# A minibinder against the strand face of a DUF2262 protein

The binder covered a surface of β-strands, with aromatic side chains among polar ones and helices nearby, on a DUF2262 domain-containing protein from Erysipelotrichaceae. All structures and effects on binding described here were computed, not measured.

Target sequence: MIKLNEIQAKYGEYLVDEEKLKDLLVKPKPKTVWDLKDGDEYWHISTINNNNYATWNGNAWDLAIRENGNAFLTYDEAKFELERRKCEAIMLKYGRRLFKYKQNNFFIKYDHRNDCIGIEYWIEIQYQGTIYFDSEELAQKAIDEIGEERLKKYVFRVEE

Starting minibinder, 64 residues: MSEEDKEFIDGVLSGLAEQIMRTRLMYALAPDGDSEEGQAQMQAQIDLLEKHATNPILRYLANN

The two are predicted to dock like this:
């Protein structure tokens, strides 16, 4: 599939039959799930760990799936997010979302300079979306169970 | 067929089955959903869902 600017670059000197051109045009894909319209395809994460195909109809299920952050424009995006959630579930096995003010709140970090997974803690500063652990040992258990390669790929989105 | 191919196809078929089940439930709970007209509407929606689900499969096969 080619864009119209590529056609212009290659065939700009040619005349086009407008009626035939209308038959060749392809509607651009939605840029976000909030652009989904009736008949558009999307993917969602099901309750049984599947990445399910669906066609948008604007019904209550479609709206709820999108509102809950479970709708994705592509299979690969849904698959990636499911793997990230599996990692997050293991982090929550040993950790908590609650930040405890004036206590050690350990968290997993990625150090780009050294290309390694690490552990750090904060006492008074909370970051959005971070999972905290009561001890370094609990954070290390999560790292060991998930594996550093899965953490890099799915949690920190480190490109290889 | 690779395990990756199976997972993709399973996702399409699971999604299709889910939408069909929801469609059948909607008509089971609707007033006059069991009427001749209601059942014809239900079947038309199911036929459309099945038709739509062929698109990702055909696209996947063309790219793999």
């Amino acid at each position: 599939m080619i864009k119209l600017n590529e056609i212009q670059a290659k065939y700009g000197e040619y005349l086009v039959d407008e009626e035939k051109l209308k038959d060749l045009l392809v509607k651009p894909k939605p840029k976000t799930v909030w652009d989904l319209k009736d008949g558009d395809e999307y993917w969602h994460i099901s309750t049984i760990n599947n990445n399910n195909y669906a066609t948008w109809n604007g019904n209550a299920w479609d709206l709820a799936i999108r509102e809950n952050g479970n709708a994705f424009l592509t299979y690969d995006e849904a698959k990636f997010e499911l793997e990230r959630r599996k990692c997050e579930a293991i982090m929550l096995k040993y950790g908590r979302r609650l930040f405890k003010y004036k206590q050690n709140n350990f968290f997993i970090k990625y150090d780009h300079r050294n290309d390694c997974i690490g552990i750090e803690y904060w006492i008074e500063i909370q970051y959005q979306g971070t999972i905290y652990f009561d001890s370094e040992e609990l954070a290390q258990k999560a790292i060991d169970e998930i594996g550093e390669e899965r953490l890099k790929k799915y949690v920190f989105r480190v490109e290889e | 067929m690779s395990e990756e191919d199976k997972e993709f196809i399973d996702g399409v078929l699971s999604g299709l089955a889910e939408q069909i089940m929801r469609t059948r439930l909607m008509y089971a709970l609707a007033p006059d959903g069991d009427s001749e007209e209601g059942q014809a509407q239900m079947q038309a929606q199911i036929d459309l869902l099945e038709k739509h689900a062929t698109n990702p499969i055909l696209r996947y096969l063309a790219n793999n």

Each mutant was made from and compared with the working design, the best so far. Residues are the binder's unless marked as the target's.

## Helix 1 and its surroundings

The first mutant, with tryptophan in place of Phe8, threonine in place of Gly11 and isoleucine in place of Arg22, was a far poorer predicted binder. In helix 1, Phe8 had rested against target Trp43 and Tyr75, Gly11 had hydrogen-bonded backbone to backbone with target Tyr53, and Arg22 had met target Trp61. The mutant could not be placed reliably, and no single substitution could be blamed.

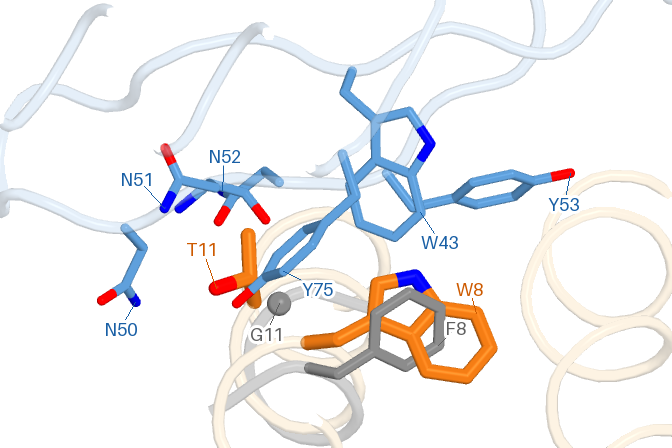
Threonine in place of Gly11 and tryptophan in place of Phe8 (old gray, new orange), overlaid on the earlier pose near target Trp43, Tyr53 and Tyr75 (blue). The close-ups each come from a single predicted structure, whose polar contacts are dashed; the discussion ignores those that don't recur across predictions.

Leucine in place of Gly15 was predicted to weaken binding greatly. The glycine had only grazed target Asn52 and Tyr53, yet no dependable binding mode remained. The helix probably lay too close to the strand to admit a bulky side chain.

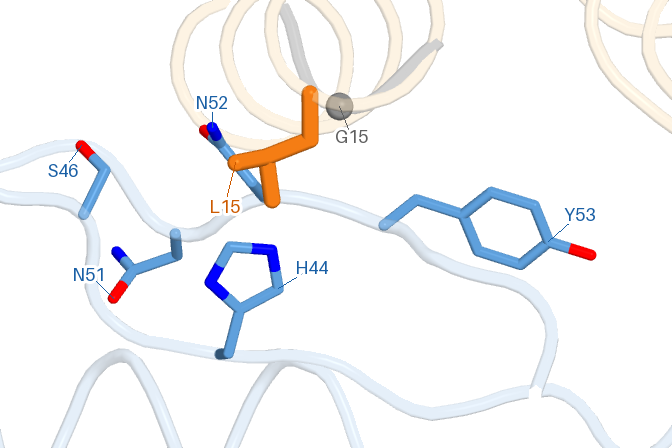
Leucine in place of Gly15, overlaid on the earlier pose near target Asn52 and Tyr53.

Tyrosine in place of Asp10, glutamine in place of Arg22 and alanine in place of Gly38 were together predicted to improve binding. Tyr10 reached target Asn50, where aspartate had made no lasting contact. Gln22 stayed against target Trp61, now joined by binder Met26, while Ala38 in helix 2 remained outside the interface. All three were carried forward.

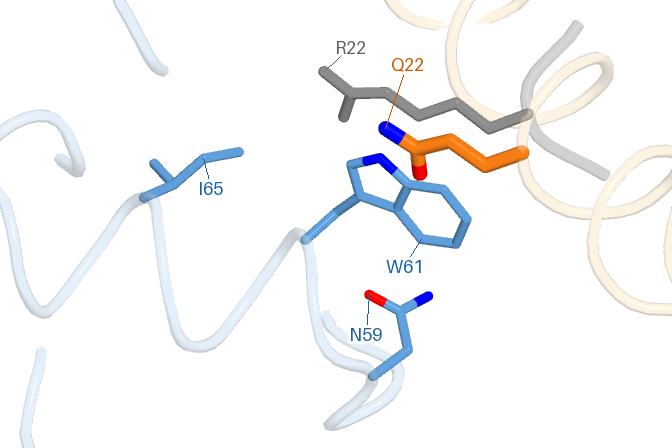
Glutamine in place of Arg22, with target Asn59, Trp61 and Ile65.

With methionine in place of Ala53, in helix 2, the predicted effect was negative. Alanine's faint contact with target Tyr53 disappeared, Glu18 lost its hydrogen bond to target His44, and Leu25 left target Trp61. The longer side chain may have shifted the helices.

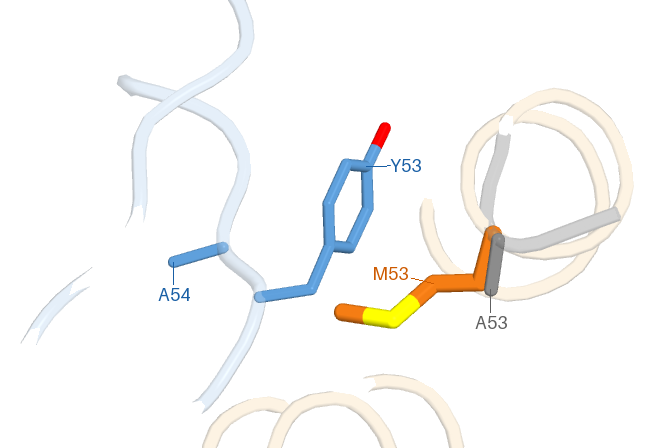
Methionine in place of Ala53, with target Tyr53 and Ala54.

A mutant combining asparagine in place of Gln19, tyrosine in place of Gln22 and serine in place of His52 was far inferior by the score. Gln19 had lain against target Ala54 and hydrogen-bonded to the backbone of target Thr55. Gln22 had met target Trp61, and His52 had engaged target Tyr53 and Thr55. The new placement was too uncertain to show which contacts survived.

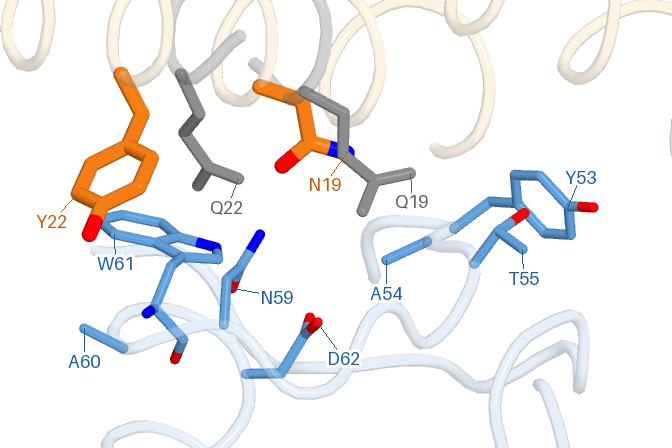
Asparagine in place of Gln19 and tyrosine in place of Gln22, with target Thr55 and Trp61.

Asparagine in place of Gly15 was predicted to impair binding severely. Like leucine, it left no credible complex, suggesting that size rather than polarity was the difficulty beside target Asn52 and Tyr53.

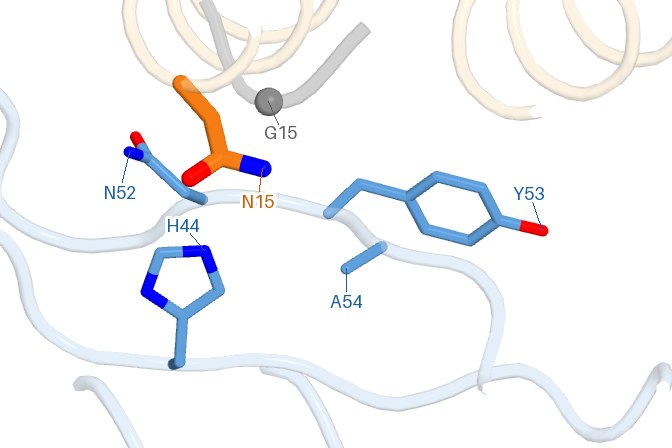
Asparagine in place of Gly15, with target Asn52 and Tyr53.

Threonine in place of Gln19 gave a much poorer predicted binder with no settled position. Short and β-branched, threonine probably could not reach the backbone of target Thr55 as glutamine's amide had.

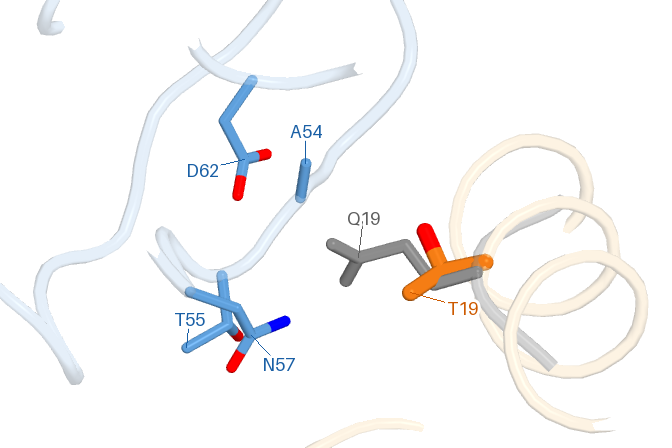
Threonine in place of Gln19, overlaid on the earlier pose near target Ala54 and Thr55.

## Around target Asn50, Thr55 and Trp61

Aspartate in place of Tyr10, a return to the starting residue, was superior by the score and was kept. It gave up the contact with target Asn50 and added none, so the contacts did not explain the gain. Tyrosine had apparently been a passenger in the earlier triple substitution.

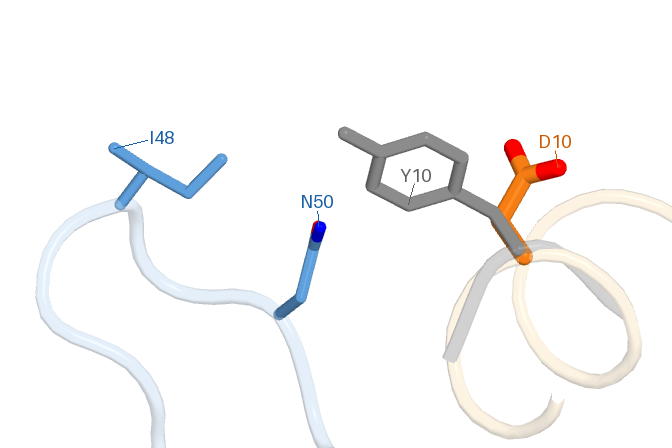
Aspartate in place of Tyr10, with target Ile48 and Asn50.

Arginine in place of His52, in helix 2, was predicted to strengthen binding and entered the working design. It retained the backbone hydrogen bond to target Tyr53 and the packing against target Thr55, and added a hydrogen bond to that threonine, plausibly through its longer reach and multiple donors. Ser14 also regained its original hydrogen bond to target Asn50.

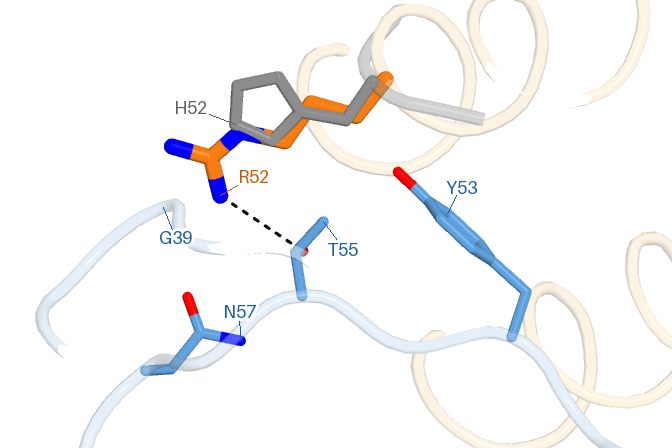
Arginine in place of His52, with target Tyr53 and Thr55.

For glutamine in place of Ser14, arginine in place of Leu16 and leucine in place of Pro56, the predicted effect was strongly negative. Gln14 still bonded to target Asn50, and position 16 still only brushed target Tyr53. Leu56 added target Trp43 to proline's contact with target Tyr53, and Gln19 gained a hydrogen bond to target Thr55. However, Arg52 lost its backbone bond to target Tyr53, perhaps because helix 2 was displaced.

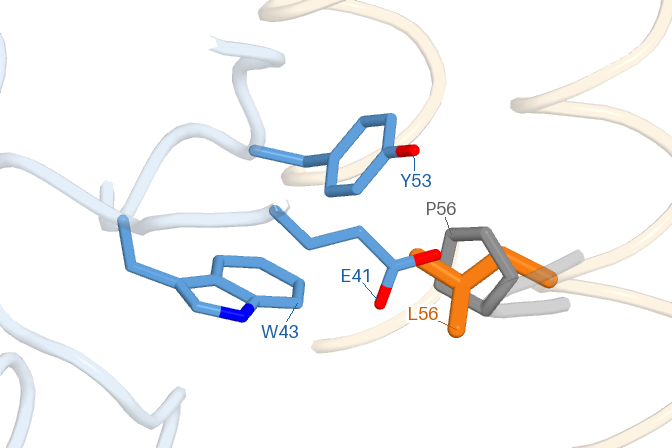
Leucine in place of Pro56, with target Glu41, Trp43 and Tyr53.

Arginine in place of Gln22 was predicted to weaken binding. Both residues lay against target Trp61, but Arg52 lost its hydrogen bond to target Thr55. This isolated reversal suggested that glutamine had contributed to the earlier gain.

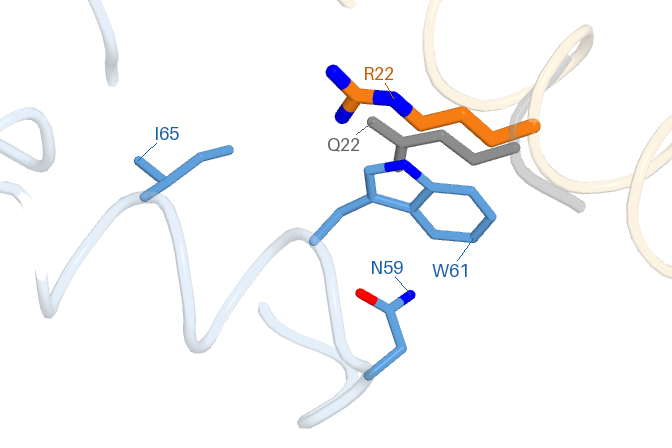
Arginine in place of Gln22, with target Asn59, Trp61 and Ile65.

## The aromatic patch and adjoining strands

Tyrosine in place of Phe8, arginine in place of Gln22 and valine in place of Pro56 made a far poorer predicted binder. Each kept its aromatic partners, but Leu25 left target Trp61, and Arg52 lost its hydrogen bonds to target Tyr53 and Thr55. Both mutants that replaced Pro56 lost that backbone bond, hinting that proline helped position helix 2, although it was never changed alone.

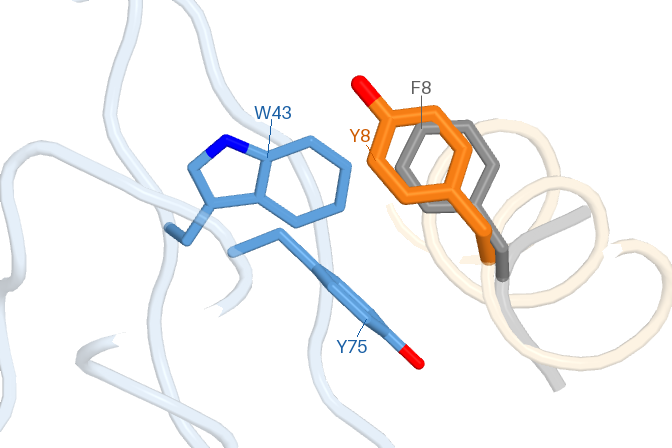
Tyrosine in place of Phe8, with target Trp43 and Tyr75.

Alanine in place of Leu16 was inferior by the score. Either side chain only skimmed target Tyr53, but the hydrogen bonds from Ser14 to target Asn50 and from Arg52 to target Thr55 vanished. Leucine may have braced the binder's own fold.

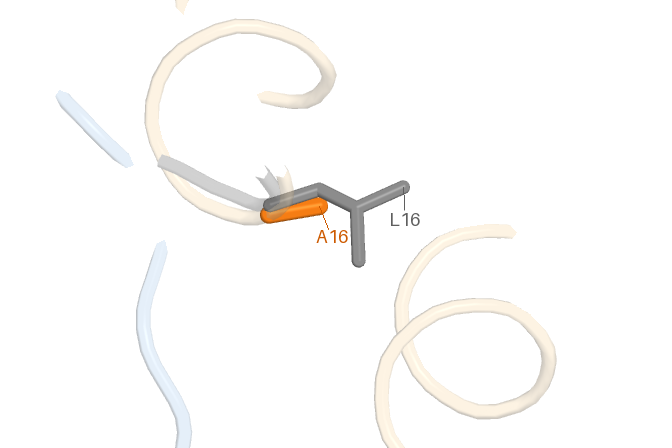
Alanine in place of Leu16, with no target residue close enough to draw.

Tyrosine in place of Gly11 had a large negative predicted effect, leaving the binder's position unresolved. The backbone hydrogen bond to target Tyr53 required a close approach, which an aromatic ring would probably obstruct.

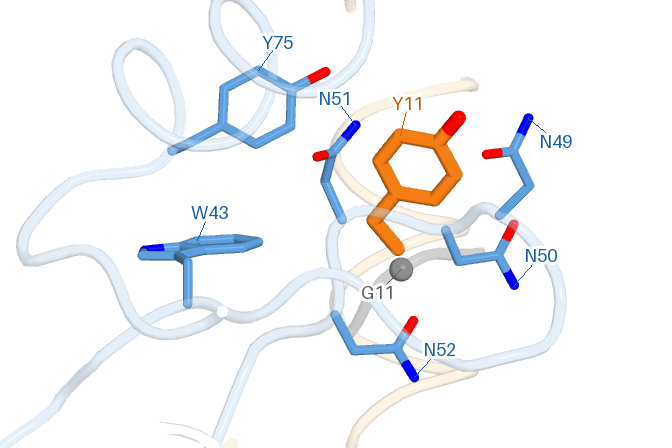
Tyrosine in place of Gly11, with target Trp43, Asn51 and Asn52.

Leucine in place of Gln19 was predicted to impair binding heavily, and no trustworthy complex emerged. Leucine might cover target Ala54, but its hydrocarbon side chain could not replace the hydrogen bond to the backbone of target Thr55.

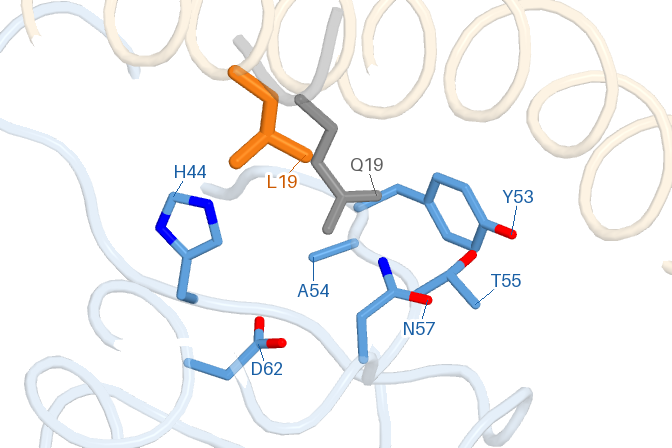
Leucine in place of Gln19, with target Ala54 and Thr55.

With tyrosine in place of Val12, asparagine in place of Glu18 and phenylalanine in place of Gln19, the mutant was far inferior by the score and could not be positioned reliably. Val12 had nestled against target Trp43 and Tyr53, and Glu18 had hydrogen-bonded to target His44 and Asn52. Crowding and lost polar contacts, including that of Gln19, were both plausible causes.

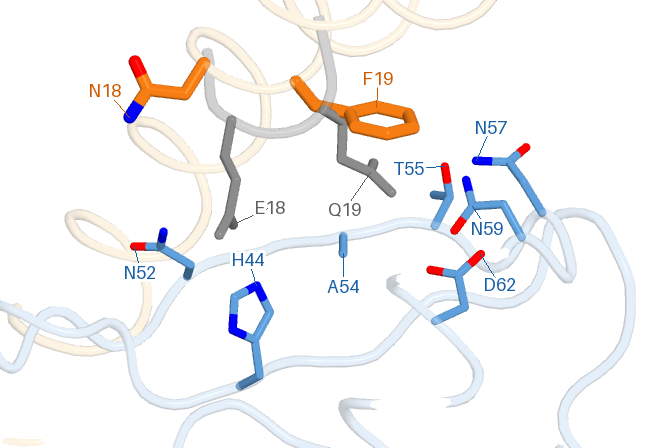
Phenylalanine in place of Gln19 and asparagine in place of Glu18, overlaid on the earlier pose near target His44, Asn52 and Thr55.

Proline in place of Val12 was predicted to weaken binding sharply, with no convincing fit against target Trp43 and Tyr53. Lacking a backbone amide hydrogen, proline probably distorted helix 1 right beside Gly11.

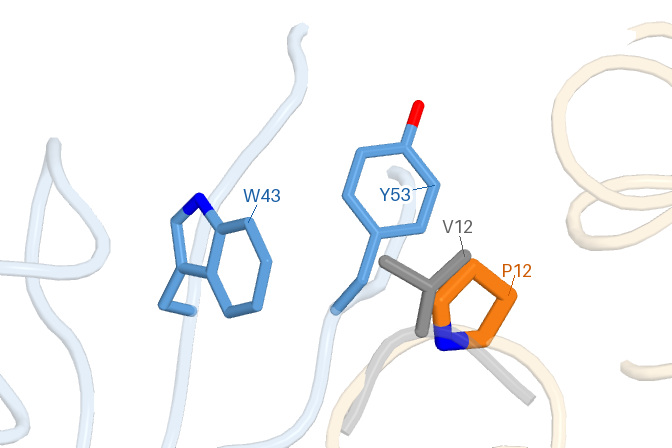
Proline in place of Val12, with target Trp43 and Tyr53.

Tyrosine in place of Phe8, this time alone, left predicted binding essentially unchanged and was not adopted. The ring still met target Trp43 and Tyr75, so the hydroxyl seemed tolerated. This pointed to positions 22 and 56 as the likelier trouble in the earlier combination.

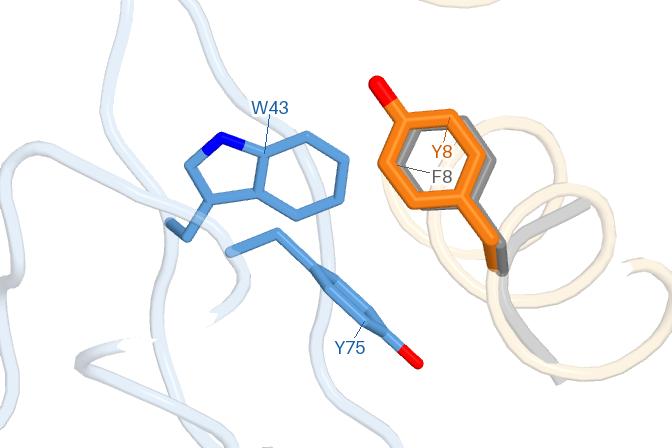
Tyrosine in place of Phe8, beside target Trp43 and Tyr75.

Histidine in place of Glu18 produced a much poorer predicted binder. Hydrogen bonds to target His44 and Asn52 gave way to a marginal contact with the former. The ring presumably could not reproduce the reach and paired acceptor oxygens of the carboxylate.

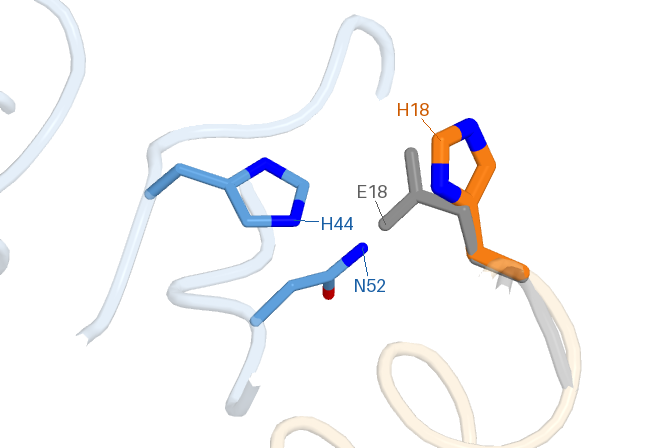
Histidine in place of Glu18, with target His44 and Asn52.

## The whole interface

The best design carried glutamine in place of Arg22, alanine in place of Gly38 and arginine in place of His52. It was a far better predicted binder than the start, with a confidently modelled interface.

Final sequence: MSEEDKEFIDGVLSGLAEQIMQTRLMYALAPDGDSEEAQAQMQAQIDLLEKRATNPILRYLANN

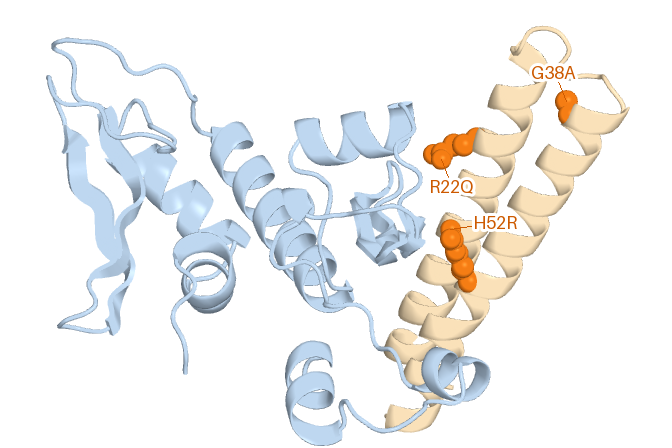
The final complex, with the target pale blue, the binder pale orange and side chains that differ from the start as orange spheres.

The predictions favored a first helix lying close against the target's strands, with glycine at positions 11 and 15. They favored phenylalanine or tyrosine at 8 and valine at 12 on the aromatic patch, glutamate at 18 for target His44 and Asn52, and glutamine at 19 for the backbone of target Thr55. At target Trp61, glutamine was preferred to arginine at 22, alongside binder Leu25 and Met26.

In helix 2, they favored arginine at 52 for target Tyr53 and Thr55 and, less certainly, proline at 56. Ser14 bonded to target Asn50, and salt bridges joined Glu4 to target Lys79 and Arg59 to target Glu41, though none of these was tested alone. The predictions disfavored bulk at either glycine, proline at 12, trimming Leu16, methionine at 53, and side chains unable to keep the hydrogen bonds at 18 and 19.